The starting design is an antibody Fv that lies across an acidic face of its target, a DUF4240 domain-containing protein from Cellulosimicrobium.

Target sequence: MADRWRTEIDALLADDVSALERQVLADYEITDAELAEARDAYARCMSDRGLEADFGDGDGFSYGATQESQDAFRSASADPEAALDQIPTIADACADGTIWDIGLYYREMRSNPEGRSLLELWRECLESAGVDEIHDLTDQELQELVDDESYVPPPEVGTCVS

Starting design: VH: QVQLQESGPGLVKPSETLSLTCTVSGGSLRGYEWSWVRQPPGKGLEWIGYILSNGLTRYNPSLKSRLTISVDMSKSQFSLTLSSATAADTAVYYCARPPSKNTPSRESYWGQGTLVTVSS VL: DIVMTQSPLSLPVTPGEPASISCRSSQSLLYRSRHNLLAWYLQKPGQSPQLLIYLASFQASGVPDRFSGSGSGTDFTLKISRVEAEDVGVYYCMQYLEYPYTFGQGTRLEIK

Predicted complex (target, then binder):
Amino acid sequence: MADRWRTEIDALLADDVSALERQVLADYEITDAELAEARDAYARCMSDRGLEADFGDGDGFSYGATQESQDAFRSASADPEAALDQIPTIADACADGTIWDIGLYYREMRSNPEGRSLLELWRECLESAGVDEIHDLTDQELQELVDDESYVPPPEVGTCVS
Amino acid sequence: QVQLQESGPGLVKPSETLSLTCTVSGGSLRGYEWSWVRQPPGKGLEWIGYILSNGLTRYNPSLKSRLTISVDMSKSQFSLTLSSATAADTAVYYCARPPSKNTPSRESYWGQGTLVTVSS
Amino acid sequence: DIVMTQSPLSLPVTPGEPASISCRSSQSLLYRSRHNLLAWYLQKPGQSPQLLIYLASFQASGVPDRFSGSGSGTDFTLKISRVEAEDVGVYYCMQYLEYPYTFGQGTRLEIK
Repeated sequence: MADRWRTEIDALLADDVSALERQVLADYEITDAELAEARDAYARCMSDRGLEADFGDGDGFSYGATQESQDAFRSASADPEAALDQIPTIADACADGTIWDIGLYYREMRSNPEGRSLLELWRECLESAGVDEIHDLTDQELQELVDDESYVPPPEVGTCVS
Repeated sequence: QVQLQESGPGLVKPSETLSLTCTVSGGSLRGYEWSWVRQPPGKGLEWIGYILSNGLTRYNPSLKSRLTISVDMSKSQFSLTLSSATAADTAVYYCARPPSKNTPSRESYWGQGTLVTVSS
Repeated sequence: DIVMTQSPLSLPVTPGEPASISCRSSQSLLYRSRHNLLAWYLQKPGQSPQLLIYLASFQASGVPDRFSGSGSGTDFTLKISRVEAEDVGVYYCMQYLEYPYTFGQGTRLEIK
């Protein structure tokens, strides 16, 4: 597994996360079953508040409310015109600790399993072109090198990094 | 392969209602915020608002009193009306599925944009 | 409303050289102490905006690796490691933490 995702997940787990997030992310792998569990947790949280989860067919997650629920929000509010404005806040609260981070890393780790950054690609391209002296540069030092206007890498590096 | 296409009149008279429709193909409307964004000629971008597939909306407060966004799930369309149009509403109007707070996505889809001119 | 301020507003560059664009928000874009809800767009001449970066540092699908984003809180940077002729256009940052979502005023990148 790429160092980037391990680092980001470690940083997340160092914060106050839900029991679900801690359980799912502890092994740095998110299964289809764990994604489904996170979706179910979001849906239950929303359902307890009279709202619906809407996952569609893709990677999206959103929410809805029946007309009955919308009417209930309006009836309970001192300002019926603004009653539905609270729904996004409720959806935010339900997504935190359930689907928001788990869904994000599920997608990112499948789409970019190497965790590639532009700087990591530069390291690989320069080394492949025989520029081995960059091996000992820190990321900051390498960033300064590739940003230097006077630096001219081997021609094949330009194709490689693009 | 989601594609968005704006349609509607390109010329609107002052005080009349500006009306546009976005047709979405290649995917479901469910699970996303479907947005309108505009760009006055030579100026920057302004977020107008969004609609969810269930009809829930959020509007830019600057436009809220004149603005309606609606969705037709059977036609895979969402629409914009802006009443009491003025010259300040002249802009290129885009429909879009941008990243949003509730739907962080590596994919974003925009229509090609349509110029609406408000002029007598 | 969260005000987004970009600099520079005009950025002439030589092809093959790096470019850097700054975006500052009037308040923190950090969502629940985890992610910054900041996107970068490129609008090429005559085209609609194209997403480059979301969550401040995540590359959008199909975007070349030469585009990278960084920053946290109120200060954000878009970097282009090697500018190509096709990168000409106006770059916008957008915050999506609070409604209404708001854009920076744009940075016009031109070949000098």

All structures here are predicted, and the effect of each substitution is inferred from a calculation on the modelled interface, with nothing measured. Numbering is sequential along each chain, and binder residues are marked heavy or light.

Heavy CDR1 and CDR2 follow the target from Asp54 to Gly64, while heavy CDR3 reaches Phe61, Asp92 and Trp100. The light chain gathers around target Trp100, pairs arginines with nearby carboxylates, and extends to Trp5 and Glu108. This design is the current lead as the trials begin.

Q: Light Arg34 touches target Leu12, hydrogen-bonds to the Asp16 backbone and forms salt bridges with Glu21, Asp96 and Asp101. What does light R34V do?

A: The ranking hardly moves, so the current lead stays. Valine gives up the polar contacts and rests against target Ala11 and Leu12, while light Ser33 gains a hydrogen bond to target Asp15. These gains may offset the lost bridges.

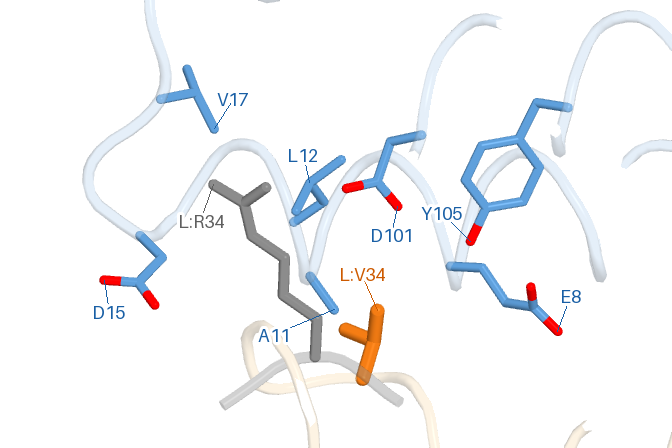
Light R34V near target Ala11, Leu12 and Asp15, with the old side chain gray, the new one orange and target residues blue. In every panel, a dashed line is a polar contact in that particular model; only those that persist from model to model count as bonds in the text.

Q: Heavy Leu56 lies against target Tyr63, Gly64 and Ile87. How does heavy L56W fare?

A: It ranks about the same and is not kept. Tryptophan still meets target Tyr63 and Ile87, so the patch seems to accept a larger hydrophobic group without rewarding bulk alone.

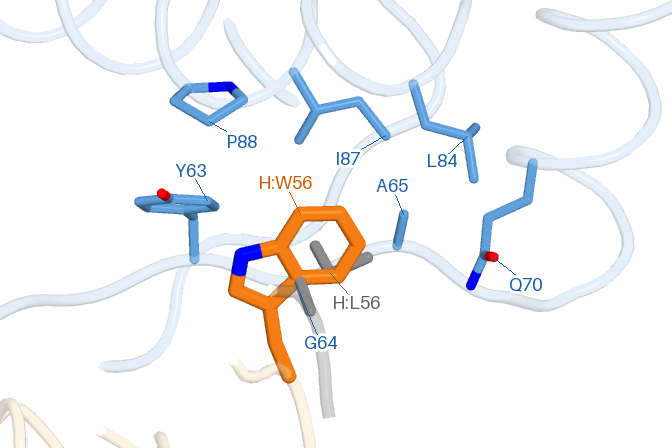
Heavy L56W beside target Tyr63, Gly64 and Ile87.

Q: Heavy L56R alters the same site, light R32D replaces a salt-bridge partner of target Asp96, and light L37A shortens a leucine touching target Trp100. What happens when they are combined?

A: The design ranks far worse and is dropped. No reliable pose emerges, so new contacts cannot be read. A charge on a hydrophobic patch, an acid facing an acid and lost packing are all plausible causes.

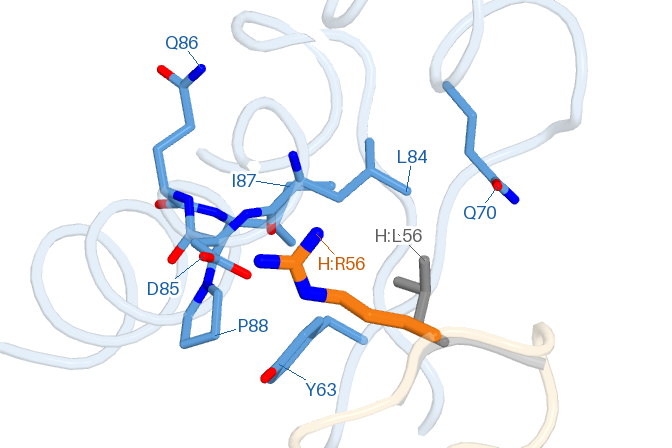
Heavy L56R, laid onto the earlier design's pose, near target Tyr63, Ile87 and Pro88.

Q: Heavy Lys101 pairs with target Asp92, and heavy Ser105 hydrogen-bonds to target Asp59. What comes of heavy K101F and S105R, together with heavy L56F on the hydrophobic patch?

A: The calculation favors this design, and all three substitutions enter the current lead. Heavy Phe56 contacts target Tyr63, Ile87 and Pro88. Heavy Phe101 lies against target Asp92 and Trp100, keeping its backbone hydrogen bond to the latter. Heavy Arg105 bridges to target Asp59, though it also approaches the like charge of target Arg107. Added aromatic packing may help, but no single substitution can take the credit.

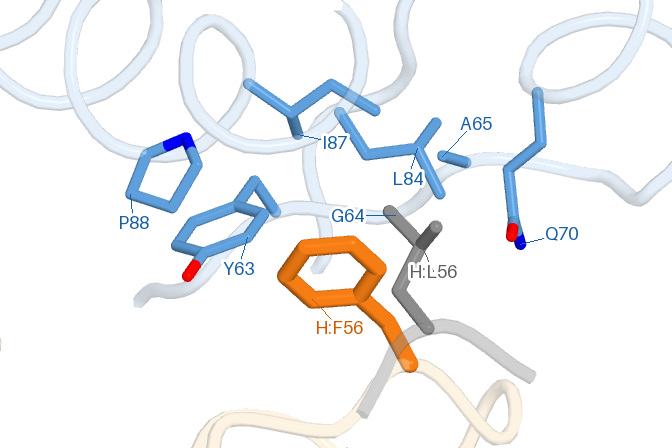
Heavy L56F among target Tyr63, Ile87 and Pro88.

Q: Heavy Phe101 now touches target Asp92 and Trp100, light Arg32 bridges to target Glu21, Asp96 and Asp101, and light Phe58 meets target Glu108. How do heavy F101Y, light R32L and light F58T perform together?

A: They are predicted to destabilize the complex greatly, and none is kept. Heavy Tyr101 hydrogen-bonds to target Tyr63, which loses its contacts with heavy Tyr50 and Phe56. Light Leu32 touches target Asp96 and Trp100 but cannot form salt bridges, and light Thr58 only grazes the target. Any of these changes could contribute.

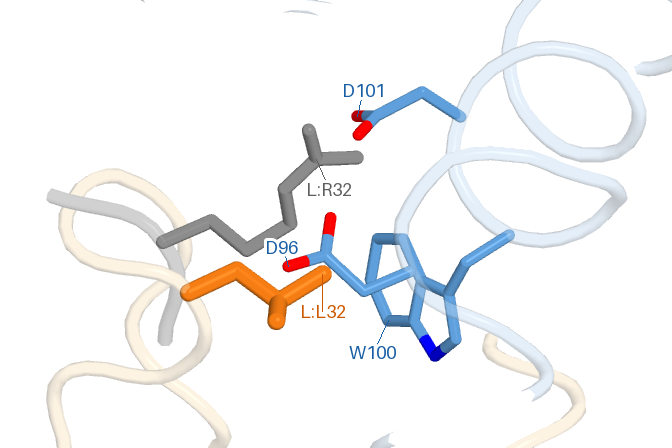
Light R32L near target Asp96, Trp100 and Asp101, with the old binder laid onto the new pose.

Q: Light Tyr31 leans on target Trp100. What is the effect of light Y31D?

A: It is strongly disfavored by the calculation, and the current lead stands. Aspartate loses the tryptophan contact and sits close to target Asp92, while light Arg32 trades its bridges to target Glu21 and Asp101 for one to Asp92. Charge repulsion and lost packing are the likely costs.

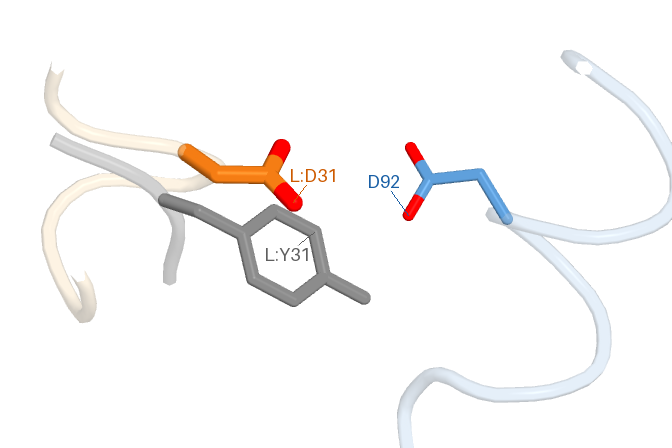
Light Y31D beside target Asp92, with the old binder laid onto the new pose.

Q: What does light Y31R do in place of that same tyrosine on target Trp100?

A: It ranks better and joins the current lead. Arginine keeps the contact with target Trp100 and adds salt bridges to Asp92 and Asp96. Its long side chain can lie against a ring while presenting a positive tip, and the contrast with aspartate suggests that charge matters here.

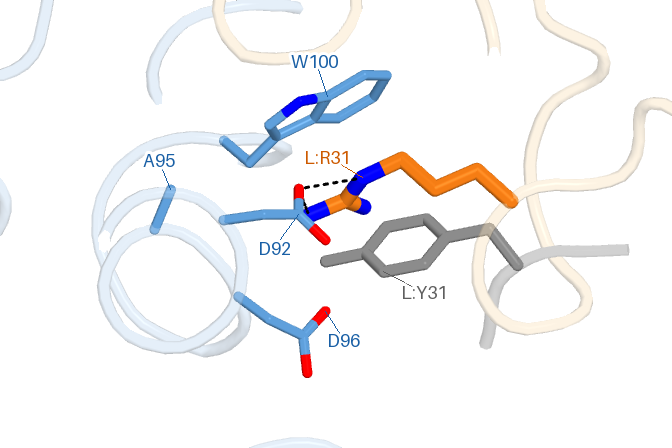
Light Y31R with target Asp92, Asp96 and Trp100.

Q: Heavy Asn102 touches target Tyr63 and hydrogen-bonds to the Asp92 backbone, while heavy Pro104 rests on target Trp100 and Leu104. What follows from heavy N102Y with P104F?

A: The pair ranks far worse and is set aside. Both new rings reach target Phe61, but heavy Phe104 lacks the proline's contact with target Trp100, and heavy Gly31 loses its hydrogen bond to target Asp54. Adding bulk while removing a rigid proline may disturb how the loops sit.

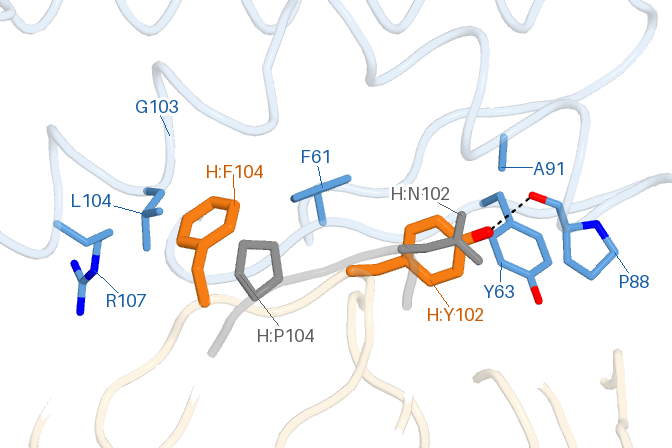
Heavy N102Y and P104F among target Phe61, Tyr63, Leu104 and Arg107.

Q: Heavy N102F replaces that same asparagine, and light R34H replaces the arginine bridging to target Glu21, Asp96 and Asp101. How does this trial compare?

A: It comes out about level, leaving the current lead in place. Heavy Phe102 fits against target Phe61, Tyr63, Pro88, Ala91 and Asp92, while light His34 retains only target Leu12. As with valine, the bridges from light position 34 look dispensable, although the two substitutions could be offsetting each other.

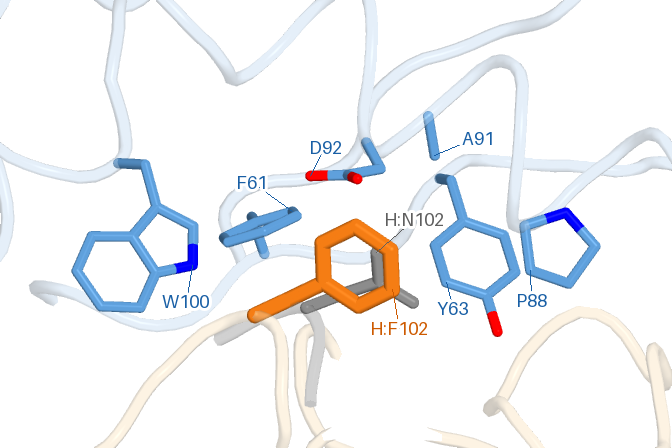
Heavy N102F near target Phe61, Tyr63, Pro88 and Asp92.

Q: With heavy Asn102 still against target Tyr63 and the Asp92 backbone, what does heavy N102Y do alone?

A: The calculation disfavors it, so asparagine stays. Tyrosine contacts target Ser62 and Tyr63 and bonds through its backbone to Trp100, but the bond to Asp92 is gone. Since phenylalanine appears tolerated, the extra hydroxyl may be hard to accommodate. The steeper fall alongside heavy P104F suggests that replacing the proline adds a cost in that pairing.

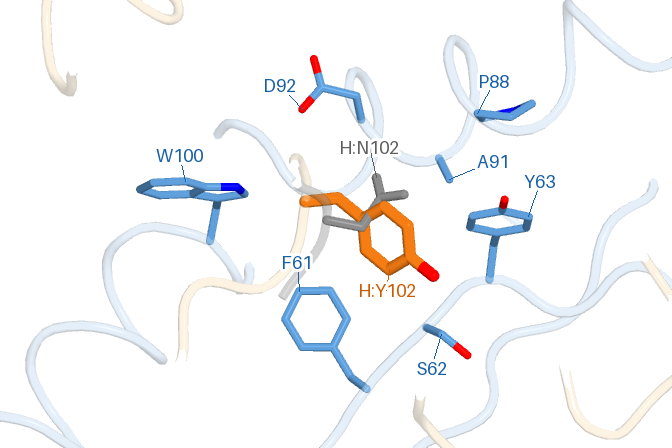
Heavy N102Y beside target Ser62, Tyr63 and Trp100.

Q: The backbone of heavy Gly31 hydrogen-bonds to target Asp54. How does heavy G31K rank?

A: Far worse, and glycine is retained. Lysine reaches target Gly56 and Asp57 and bonds to the Asp57 backbone, but it forms no salt bridge and the Asp54 bond disappears. Glycine probably permits a close backbone approach that a long side chain obstructs.

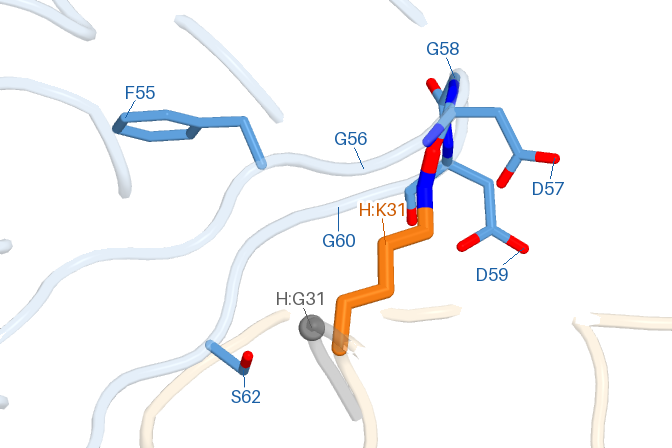
Heavy G31K next to target Gly56, Asp57 and Asp59.

Q: Heavy Arg106 forms a salt bridge with target Glu108 and touches Ser111. What happens with heavy R106L?

A: The calculation shows no real preference, and the current lead is unchanged. Leucine finds no consistent partner on the target, which suggests that the original bridge contributes little, as is common for salt bridges exposed to water.

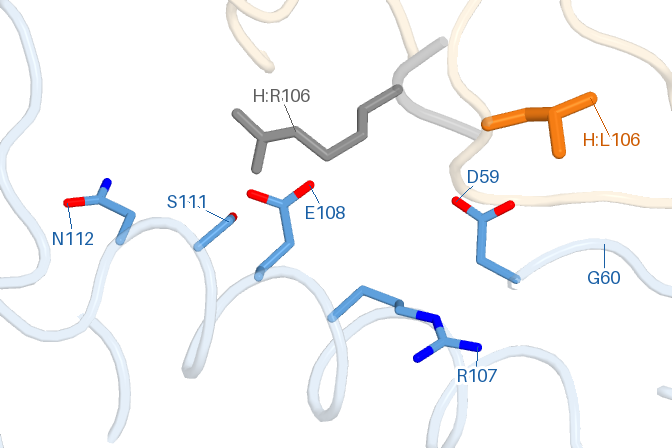
Heavy R106L near target Glu108 and Ser111.

Q: Heavy Asn54 lies along target Gly64, Ala65 and Thr66, while heavy Arg105 now touches target Gly60 and bonds to the backbones of Asp59 and Phe61. What do heavy N54S and R105L do together?

A: They are predicted to stabilize the complex, and both pass into the current lead. Heavy Ser54 gains a hydrogen bond to the backbone of target Ala65, and heavy Leu105 settles against target Arg107. The short serine may fit the backbone more neatly, and leucine can lie beside an arginine without repulsion, but the trial does not separate these effects.

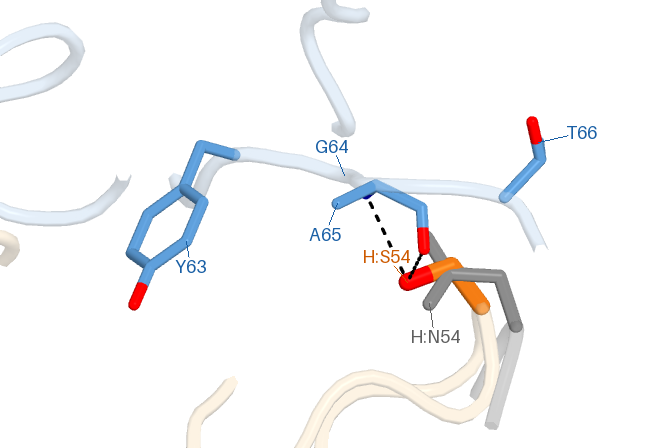
Heavy N54S along target Gly64, Ala65 and Thr66.

Q: Heavy Asn102 now touches target Tyr63 and bonds to the backbone of Pro88, a residue that light Tyr99 also contacts. What is the result of heavy N102F with light Y99V?

A: The ranking is essentially unchanged, and neither is adopted. Heavy Phe102 meets target Phe61, Tyr63, Ala91 and Asp92, while light Val99 makes no lasting contact. Packing gained at one site may balance packing lost at the other.

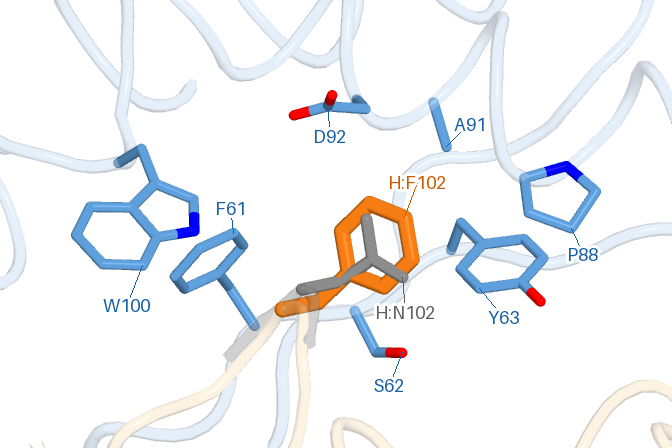
Heavy N102F among target Phe61, Tyr63, Ala91 and Asp92.

The best design overall has this sequence: VH: QVQLQESGPGLVKPSETLSLTCTVSGGSLRGYEWSWVRQPPGKGLEWIGYILSSGFTRYNPSLKSRLTISVDMSKSQFSLTLSSATAADTAVYYCARPPSFNTPLRESYWGQGTLVTVSS VL: DIVMTQSPLSLPVTPGEPASISCRSSQSLLRRSRHNLLAWYLQKPGQSPQLLIYLASFQASGVPDRFSGSGSGTDFTLKISRVEAEDVGVYYCMQYLEYPYTFGQGTRLEIK

It carries heavy N54S, L56F, K101F and S105L with light Y31R. It ranks far better than the starting design, and its interface is predicted with confidence.

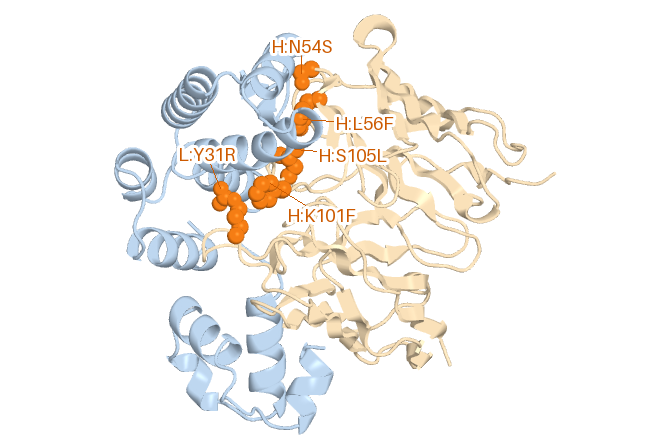
The whole final complex, with the target pale blue, the binder pale orange and side chains that differ from the start as orange spheres.

Against this target, the predictions favor positive charge facing target Asp92 and Asp96, combined with packing around Trp100. Light Arg31 supplies both and is the only substitution shown to help on its own. Light Arg32 shares those acids, while light His35, Leu37 and Leu55 and heavy Pro104 surround the tryptophan. Salt bridges are not equally valuable, since those of light Arg34 and heavy Arg106 can go at little computed cost.

Along target Asp54 to Ala65, the predictions favor small residues that hydrogen-bond at close range, as heavy Gly31 and Ser54 do. The preferred design also has hydrophobic side chains at heavy 56, facing target Tyr63, Ile87 and Pro88, and at heavy 101 and 105, though these and Ser54 earn their places only in combinations. Heavy 102 suits asparagine and appears to tolerate phenylalanine. The calculations argue against an acid at light 31, lysine at heavy 31 and tyrosine at heavy 102, and, with less certainty, against replacing light Arg32 or heavy Pro104.